The binder covers a surface where a helix, the edge of a strand and a connecting loop meet, mixing hydrophobic side chains with arginines and lysines. This surface belongs to a STAS-like domain-containing protein from Thermotogota, possibly one domain of a larger chain.

Target: MRMILNLRELVGVKYSSSLEDAFQVYDTIRPLIKNGRALCVDTSGCSLSKLFLREAFCKLYTEFPTKRLKRQLIFRDTNPIVQWRVRKEIRYAIPFYARLHPDNSGKTFSNLSESSDPH

Starting minibinder, 76 residues: SNDYIYLNDEETAEQQNEQLYLSILAHILNGKFDEVSSIIDTLYSELDKGLIEDDVKPYVDKAKADLDYYRKKAGQ

The two are predicted to dock like this:
Amino acid sequence: MRMILNLRELVGVKYSSSLEDAFQVYDTIRPLIKNGRALCVDTSGCSLSKLFLREAFCKLYTEFPTKRLKRQLIFRDTNPIVQWRVRKEIRYAIPFYARLHPDNSGKTFSNLSESSDPH
Amino acid sequence: SNDYIYLNDEETAEQQNEQLYLSILAHILNGKFDEVSSIIDTLYSELDKGLIEDDVKPYVDKAKADLDYYRKKAGQ
């Protein structure tokens, strides 16, 4: 069964969610995702900006595989406009974040230990 | 339930626009006419202001036509 996170309770009902609120949501969700928890974020009653969605949720795609996030992170809202915007922002943001990470500039060389220190 | 949003990075813009239309249609068929009217007005306003892409317009037009049809059928 999924853990339900009520966004209204976490950051309050806001006309336009702030970056500080987005950072708080990200900081709450990230450790849960890392620990293998499956989440449902209920967005009911919240006004979600593009920037908020990117910083709170889309940013996770730089840190975790897309398949894992598809399994572990879903949303809930009855409003068709909210549903549509959340889907749109996820679809458009993922390639953007993938281009930013991983940075290829140093990945094929460097201290990539073949076997000596796997930490 | 149709209120869950599953992440799908492989959907095209057209598939997402179609899902918006189908979600609005489901609200219409459940008799939520005033709620749908507000949703459609918002979408037209955002189209008019250039805040959303024009590719959604045919789907909003279709939803508007359906709203008008089912409102009349339901007892105008």

The binder's opening loop runs along the target's I74, F75 and R76, while its helices cover the target's P80, I81 and W84. Every structure and every shift in binding here is a computed prediction, unchecked by experiment. Each trial mutates the incumbent, the best binder so far.

Trial 1 combines L7G and I52F, and is predicted to diminish binding sharply. No reliable pose emerges. L7 rested against the target's F75 and I90, and I52 against its W84, so stripping one side chain or enlarging the other could be responsible.

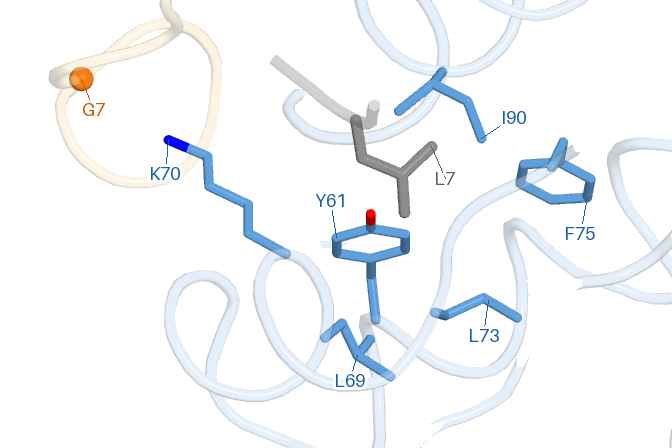
L7G laid onto the earlier pose near the target's F75 and I90, with old side chains gray, new ones orange and target residues blue in the close-ups. Each close-up shows one of several predicted models, with close polar atoms joined by dashes; the text goes by what most predictions agree on, which may be fewer bonds.

In trial 2, D9G, Q16K and I24V are expected to reduce affinity greatly, again leaving the pose uncertain. Glycine cannot keep D9's salt bridge to the target's K70, valine offers less to its P80, and lysine would bring positive charge toward its R87 and K88.

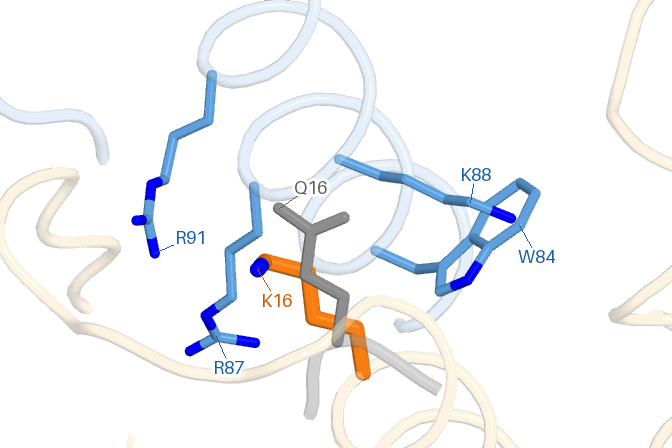
Q16K with the target's W84, R87, K88 and R91.

Y4D, D9P and Q16E, in trial 3, are predicted to boost binding. D4 trades tyrosine's broader packing for a salt bridge to the target's R76. P9 gives up the bridge to K70 but nestles against the target's T66 and I94. On the first helix, E16 pairs with the target's K88 and R91. Matching acids to this basic surface plausibly helps, and all three mutations carry forward.

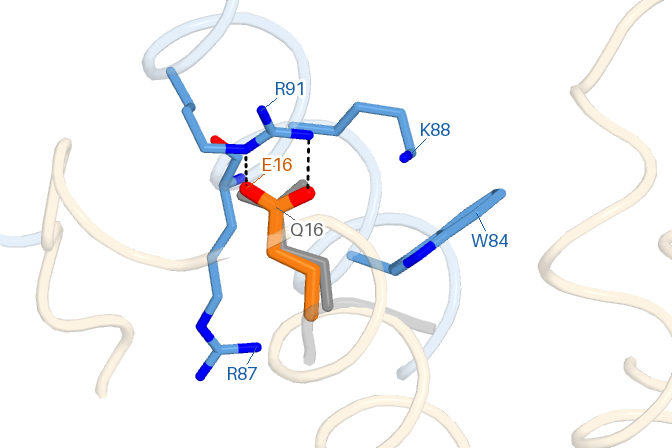
Q16E with the target's R87, K88 and R91.

Trial 4 brings L7I and K62R, which are expected to enhance affinity greatly. Branched I7 keeps the target's F75 and I90 and also reaches V86, suggesting a snugger hydrophobic fit. Position 62, in the third helix, makes no lasting target contact either way, though its contribution cannot be excluded. Both join the incumbent.

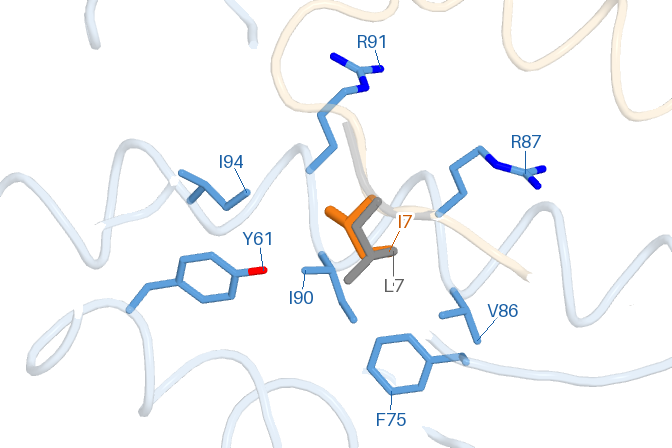
L7I with the target's F75, V86 and I90.

A steep loss of binding is predicted for trial 5: E16D, L20F and I52A. D16 still forms salt bridges, now with the target's R87 and R91, but A52 loses its W84. F20 meets the target's P80 and W84 as leucine did, yet its bulk may shift the helix, since the binder's S23 and H27 lose their hydrogen bonds.

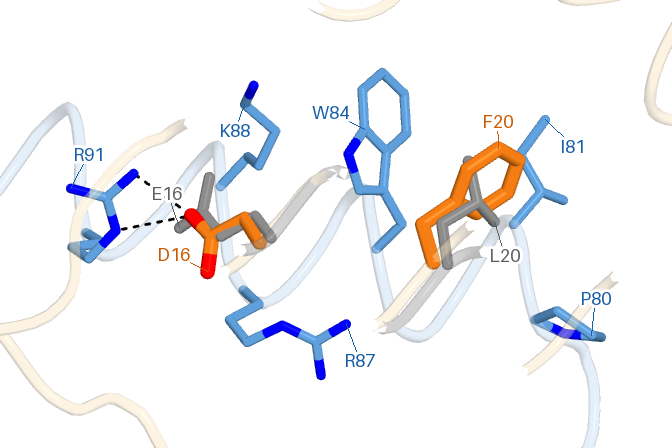
E16D and L20F with the target's P80, W84, R87 and R91.

Trial 6 restores three starting residues through D4Y, I7L and E16Q, and is expected to reduce affinity substantially. The salt bridges to the target's R76, K88 and R91 disappear, along with position 7's contact with its V86. The retained P9 and R62 apparently cannot sustain the gains alone.

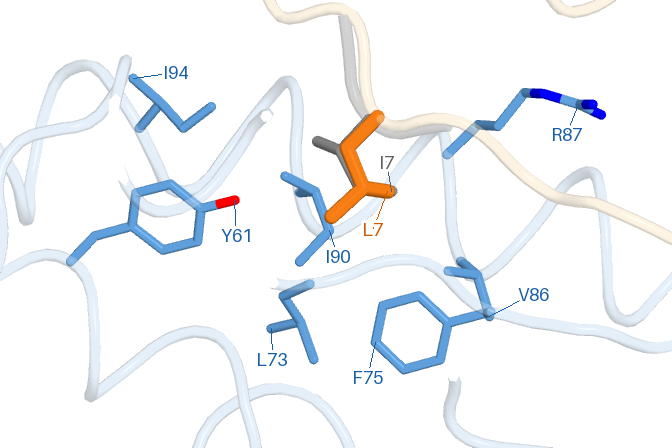
I7L with the target's F75, V86 and I90.

With D3M, Q19R and E53D, trial 7 is predicted to diminish binding. M3 preserves the backbone hydrogen bond to the target's D77, and position 53 had little contact to lose. R19 is the likelier problem, replacing a hydrogen bond to the target's R87 with a nearby like charge.

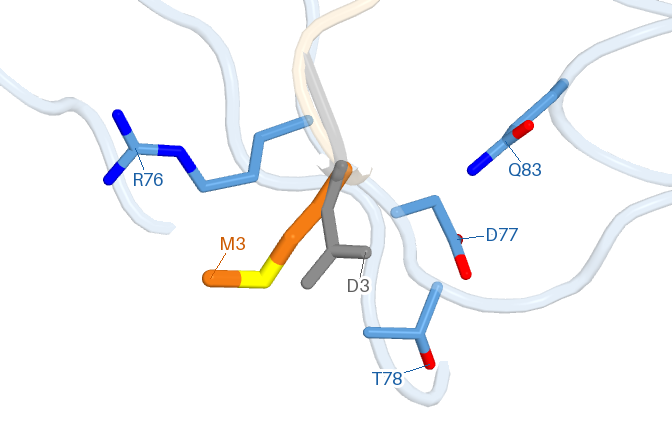
D3M with the target's R76, D77 and T78.

N2Q, N17L and I39Y make up trial 8 and are expected to enhance affinity. L17 exchanges a hydrogen bond to the target's W84 for packing against it, which suits a broad aromatic ring. On the second helix, Y39 keeps the target's P80 and I81 and adds N79, while Q2 only grazes its Q83. This becomes the incumbent, although I7's contact with the target's V86 and E16's bridge to its K88 no longer appear.

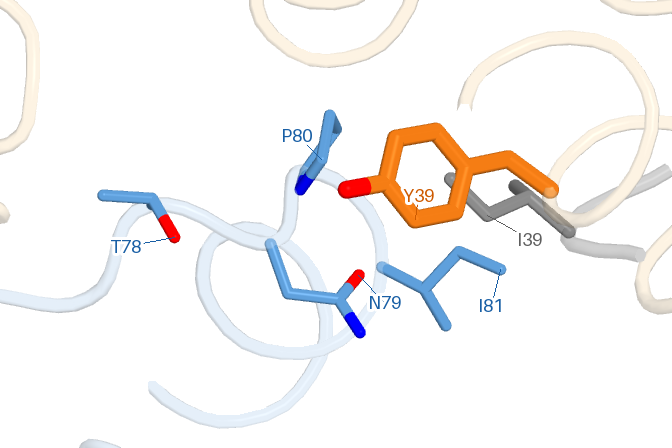
I39Y with the target's N79, P80 and I81.

Trial 9, I7E with E46H, is predicted to diminish binding severely, and yields no dependable pose. Glutamate would put a charge against the target's hydrophobic F75 and I90, while histidine removes the acid that paired with its R85.

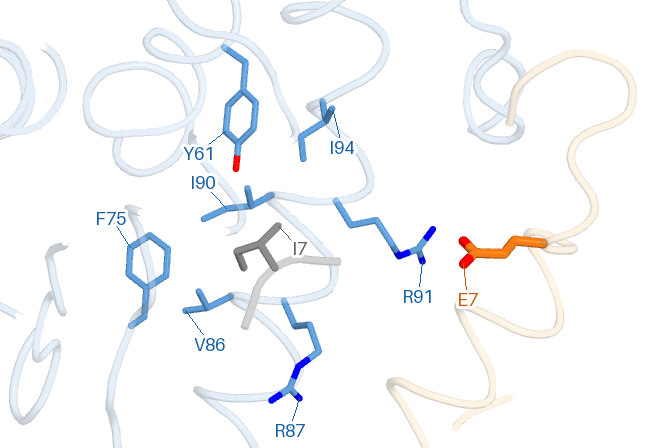
I7E laid onto the earlier pose, near the target's F75 and I90.

For D4E, E11A and E16D in trial 10, predicted affinity is essentially unchanged, and the incumbent stays. E4 loses the bridge to the target's R76, but D16 bridges both its R87 and R91, perhaps compensating. A11 keeps the hydrogen bond to the target's R91, which comes from the binder's backbone.

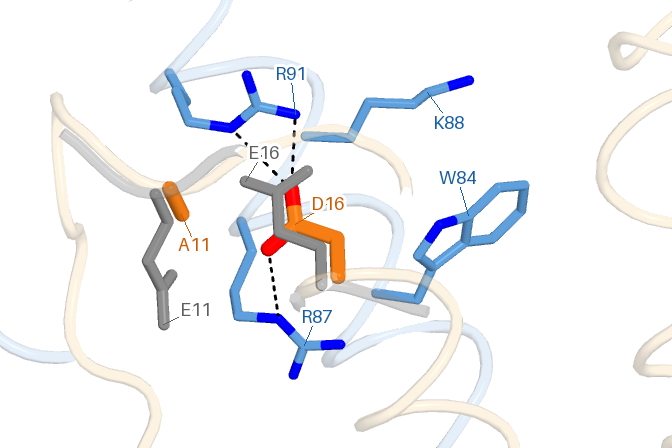
E16D and E11A with the target's R87, K88 and R91.

Trial 11 pairs A13Q with L20W and is expected to reduce affinity markedly. Q13 gains a hydrogen bond to the target's Y92, and W20 retains its P80 and W84, though E16 slips off its K88. The contacts explain little, but a second aromatic at position 20 accompanying a large loss suggests limited room.

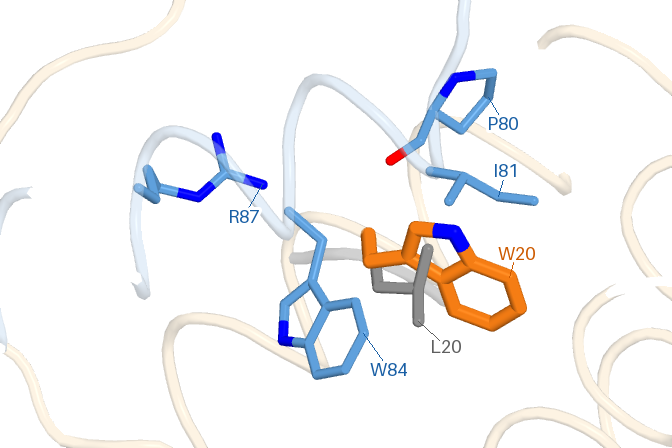
L20W with the target's P80, I81 and W84.

In trial 12, P9F and H27W are predicted to diminish binding strongly. F9 reaches the target's Y61, I90 and R91 but leaves I94, and nearby I7 loses the target's F75. W27 gives up histidine's hydrogen bond to the target's T78 backbone and its contact with P80. The larger rings seem to disrupt existing fits.

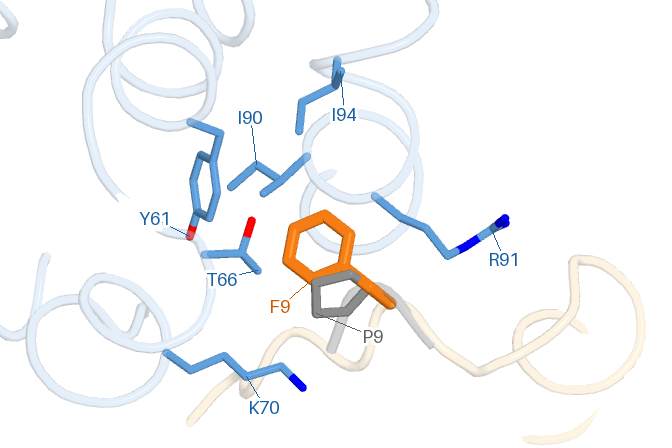
P9F with the target's Y61, T66, I90, R91 and I94.

I5L, Y39R and I52K, tested in trial 13, are expected to reduce affinity drastically. The binder adopts a different pose in which none of the three holds onto the target. I5 had paired backbones with the target's F75, while Y39 and I52 covered its P80, I81 and W84, a hydrophobic patch probably ill suited to positive charges.

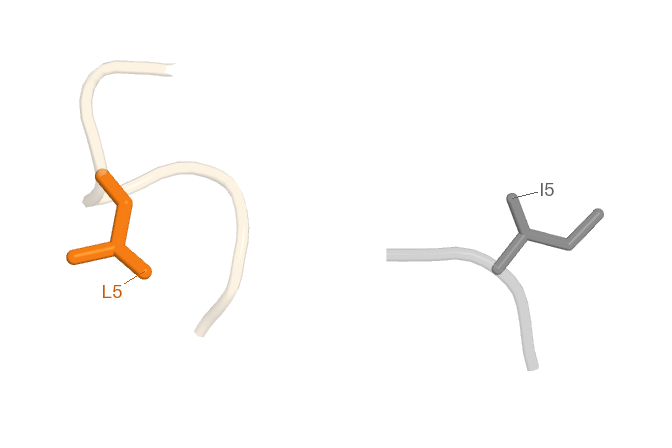
I5L, with the old binder laid onto the new pose and no target residue near enough to draw.

Trial 14 introduces N8D, A13P and E16P, with a large predicted drop in binding. D8 gains a backbone hydrogen bond to the target's R91 and P13 touches its Y92, but P16 abandons its R87, K88 and R91. Prolines lack a backbone hydrogen-bond donor, so they may also distort the first helix.

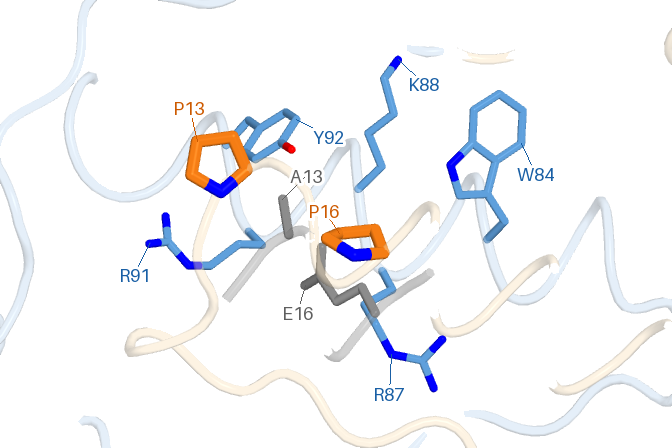
E16P and A13P with the target's R87, K88, R91 and Y92.

Affinity is expected to fall far with trial 15's D3A, D4E and E16F. A3 keeps the backbone bond to the target's D77, and F16 lies across its R87, K88, R91 and Y92. However, the bridges to the target's R76 and R91 both vanish. Unlike in trial 10, no acid at position 16 can offset the change at position 4.

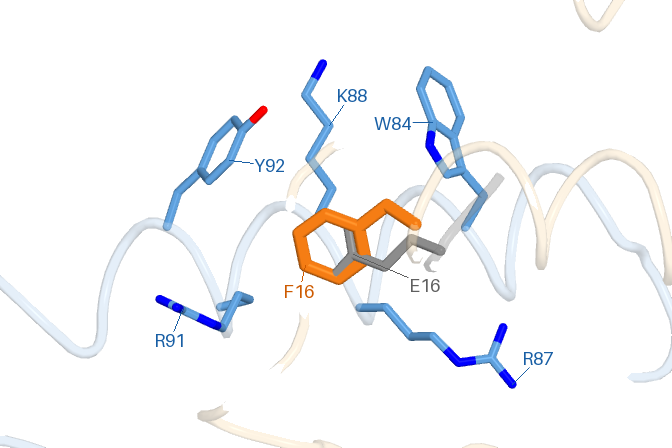
E16F with the target's R87, K88, R91 and Y92.

Trial 16 combines P9L, E11I and E16D and is predicted to diminish binding greatly. L9 still meets the target's T66 and I94, while I11 loses the backbone bond to its R91. D16 forms the same bridges as in trial 10, so suspicion falls on the loop, where proline's rigidity may matter.

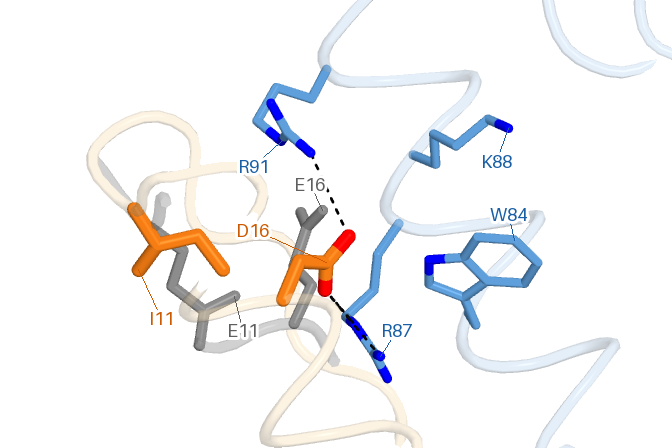
E16D and E11I with the target's R87, K88 and R91.

I7L, E16Q and L17Y, in trial 17, are expected to reduce affinity. L7 and Y17 keep their predecessors' partners, so the contacts reveal no fault there. Q16 swaps the salt bridge to the target's R91 for a neutral hydrogen bond, and E11 loses its backbone bond to that arginine, which may account for the decline.

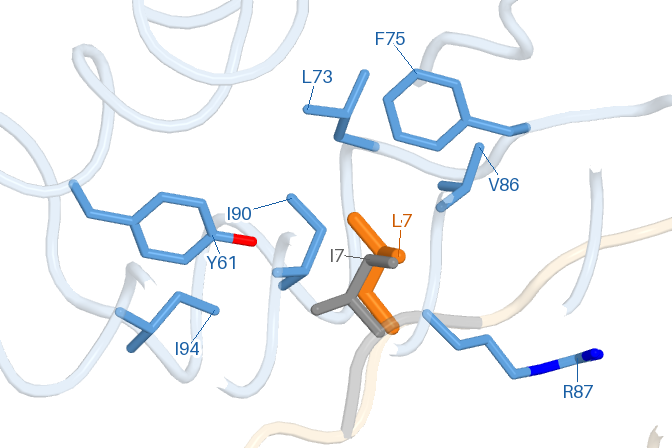
I7L with the target's F75, V86 and I90.

The best design is therefore the incumbent from trial 8, predicted to bind far better than the start. It carries N2Q, Y4D, L7I, D9P, Q16E, N17L, I39Y and K62R, and its modelled interface is confident.

Final sequence: SQDDIYINPEETAEQELEQLYLSILAHILNGKFDEVSSYIDTLYSELDKGLIEDDVKPYVDRAKADLDYYRKKAGQ

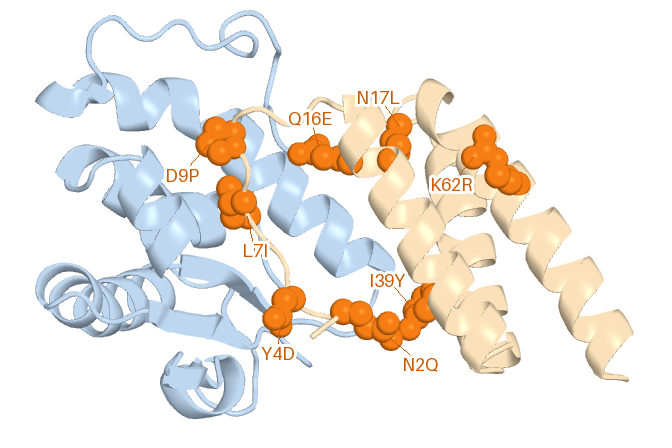
The whole final complex, with the target pale blue, the binder pale orange and side chains that differ from the start as orange spheres.

Because mutations came in groups, preferences at single positions remain inferences. Along the target's strand, the predictions favor backbone pairing from binder positions 3 and 5 to the target's D77 and F75, with isoleucine at 5 and aspartate at 4 facing its R76. They favor isoleucine at 7 against the target's F75 and I90, and proline at 9 against its T66 and I94.

The target's basic helix face appears to want an acid at binder position 16, with neutral Q19 beside the target's R87 and the binder's E46 opposite its R85. The target's P80, I81 and W84 suit a hydrophobic cover from L17, L20, Y39 and I52, edged by hydrogen bonds from the binder's S23 and H27. The predictions argue against positive charge at 16, 19, 39 or 52, glycine or an acid at 7, larger rings at 9, 20 or 27, and prolines within the first helix.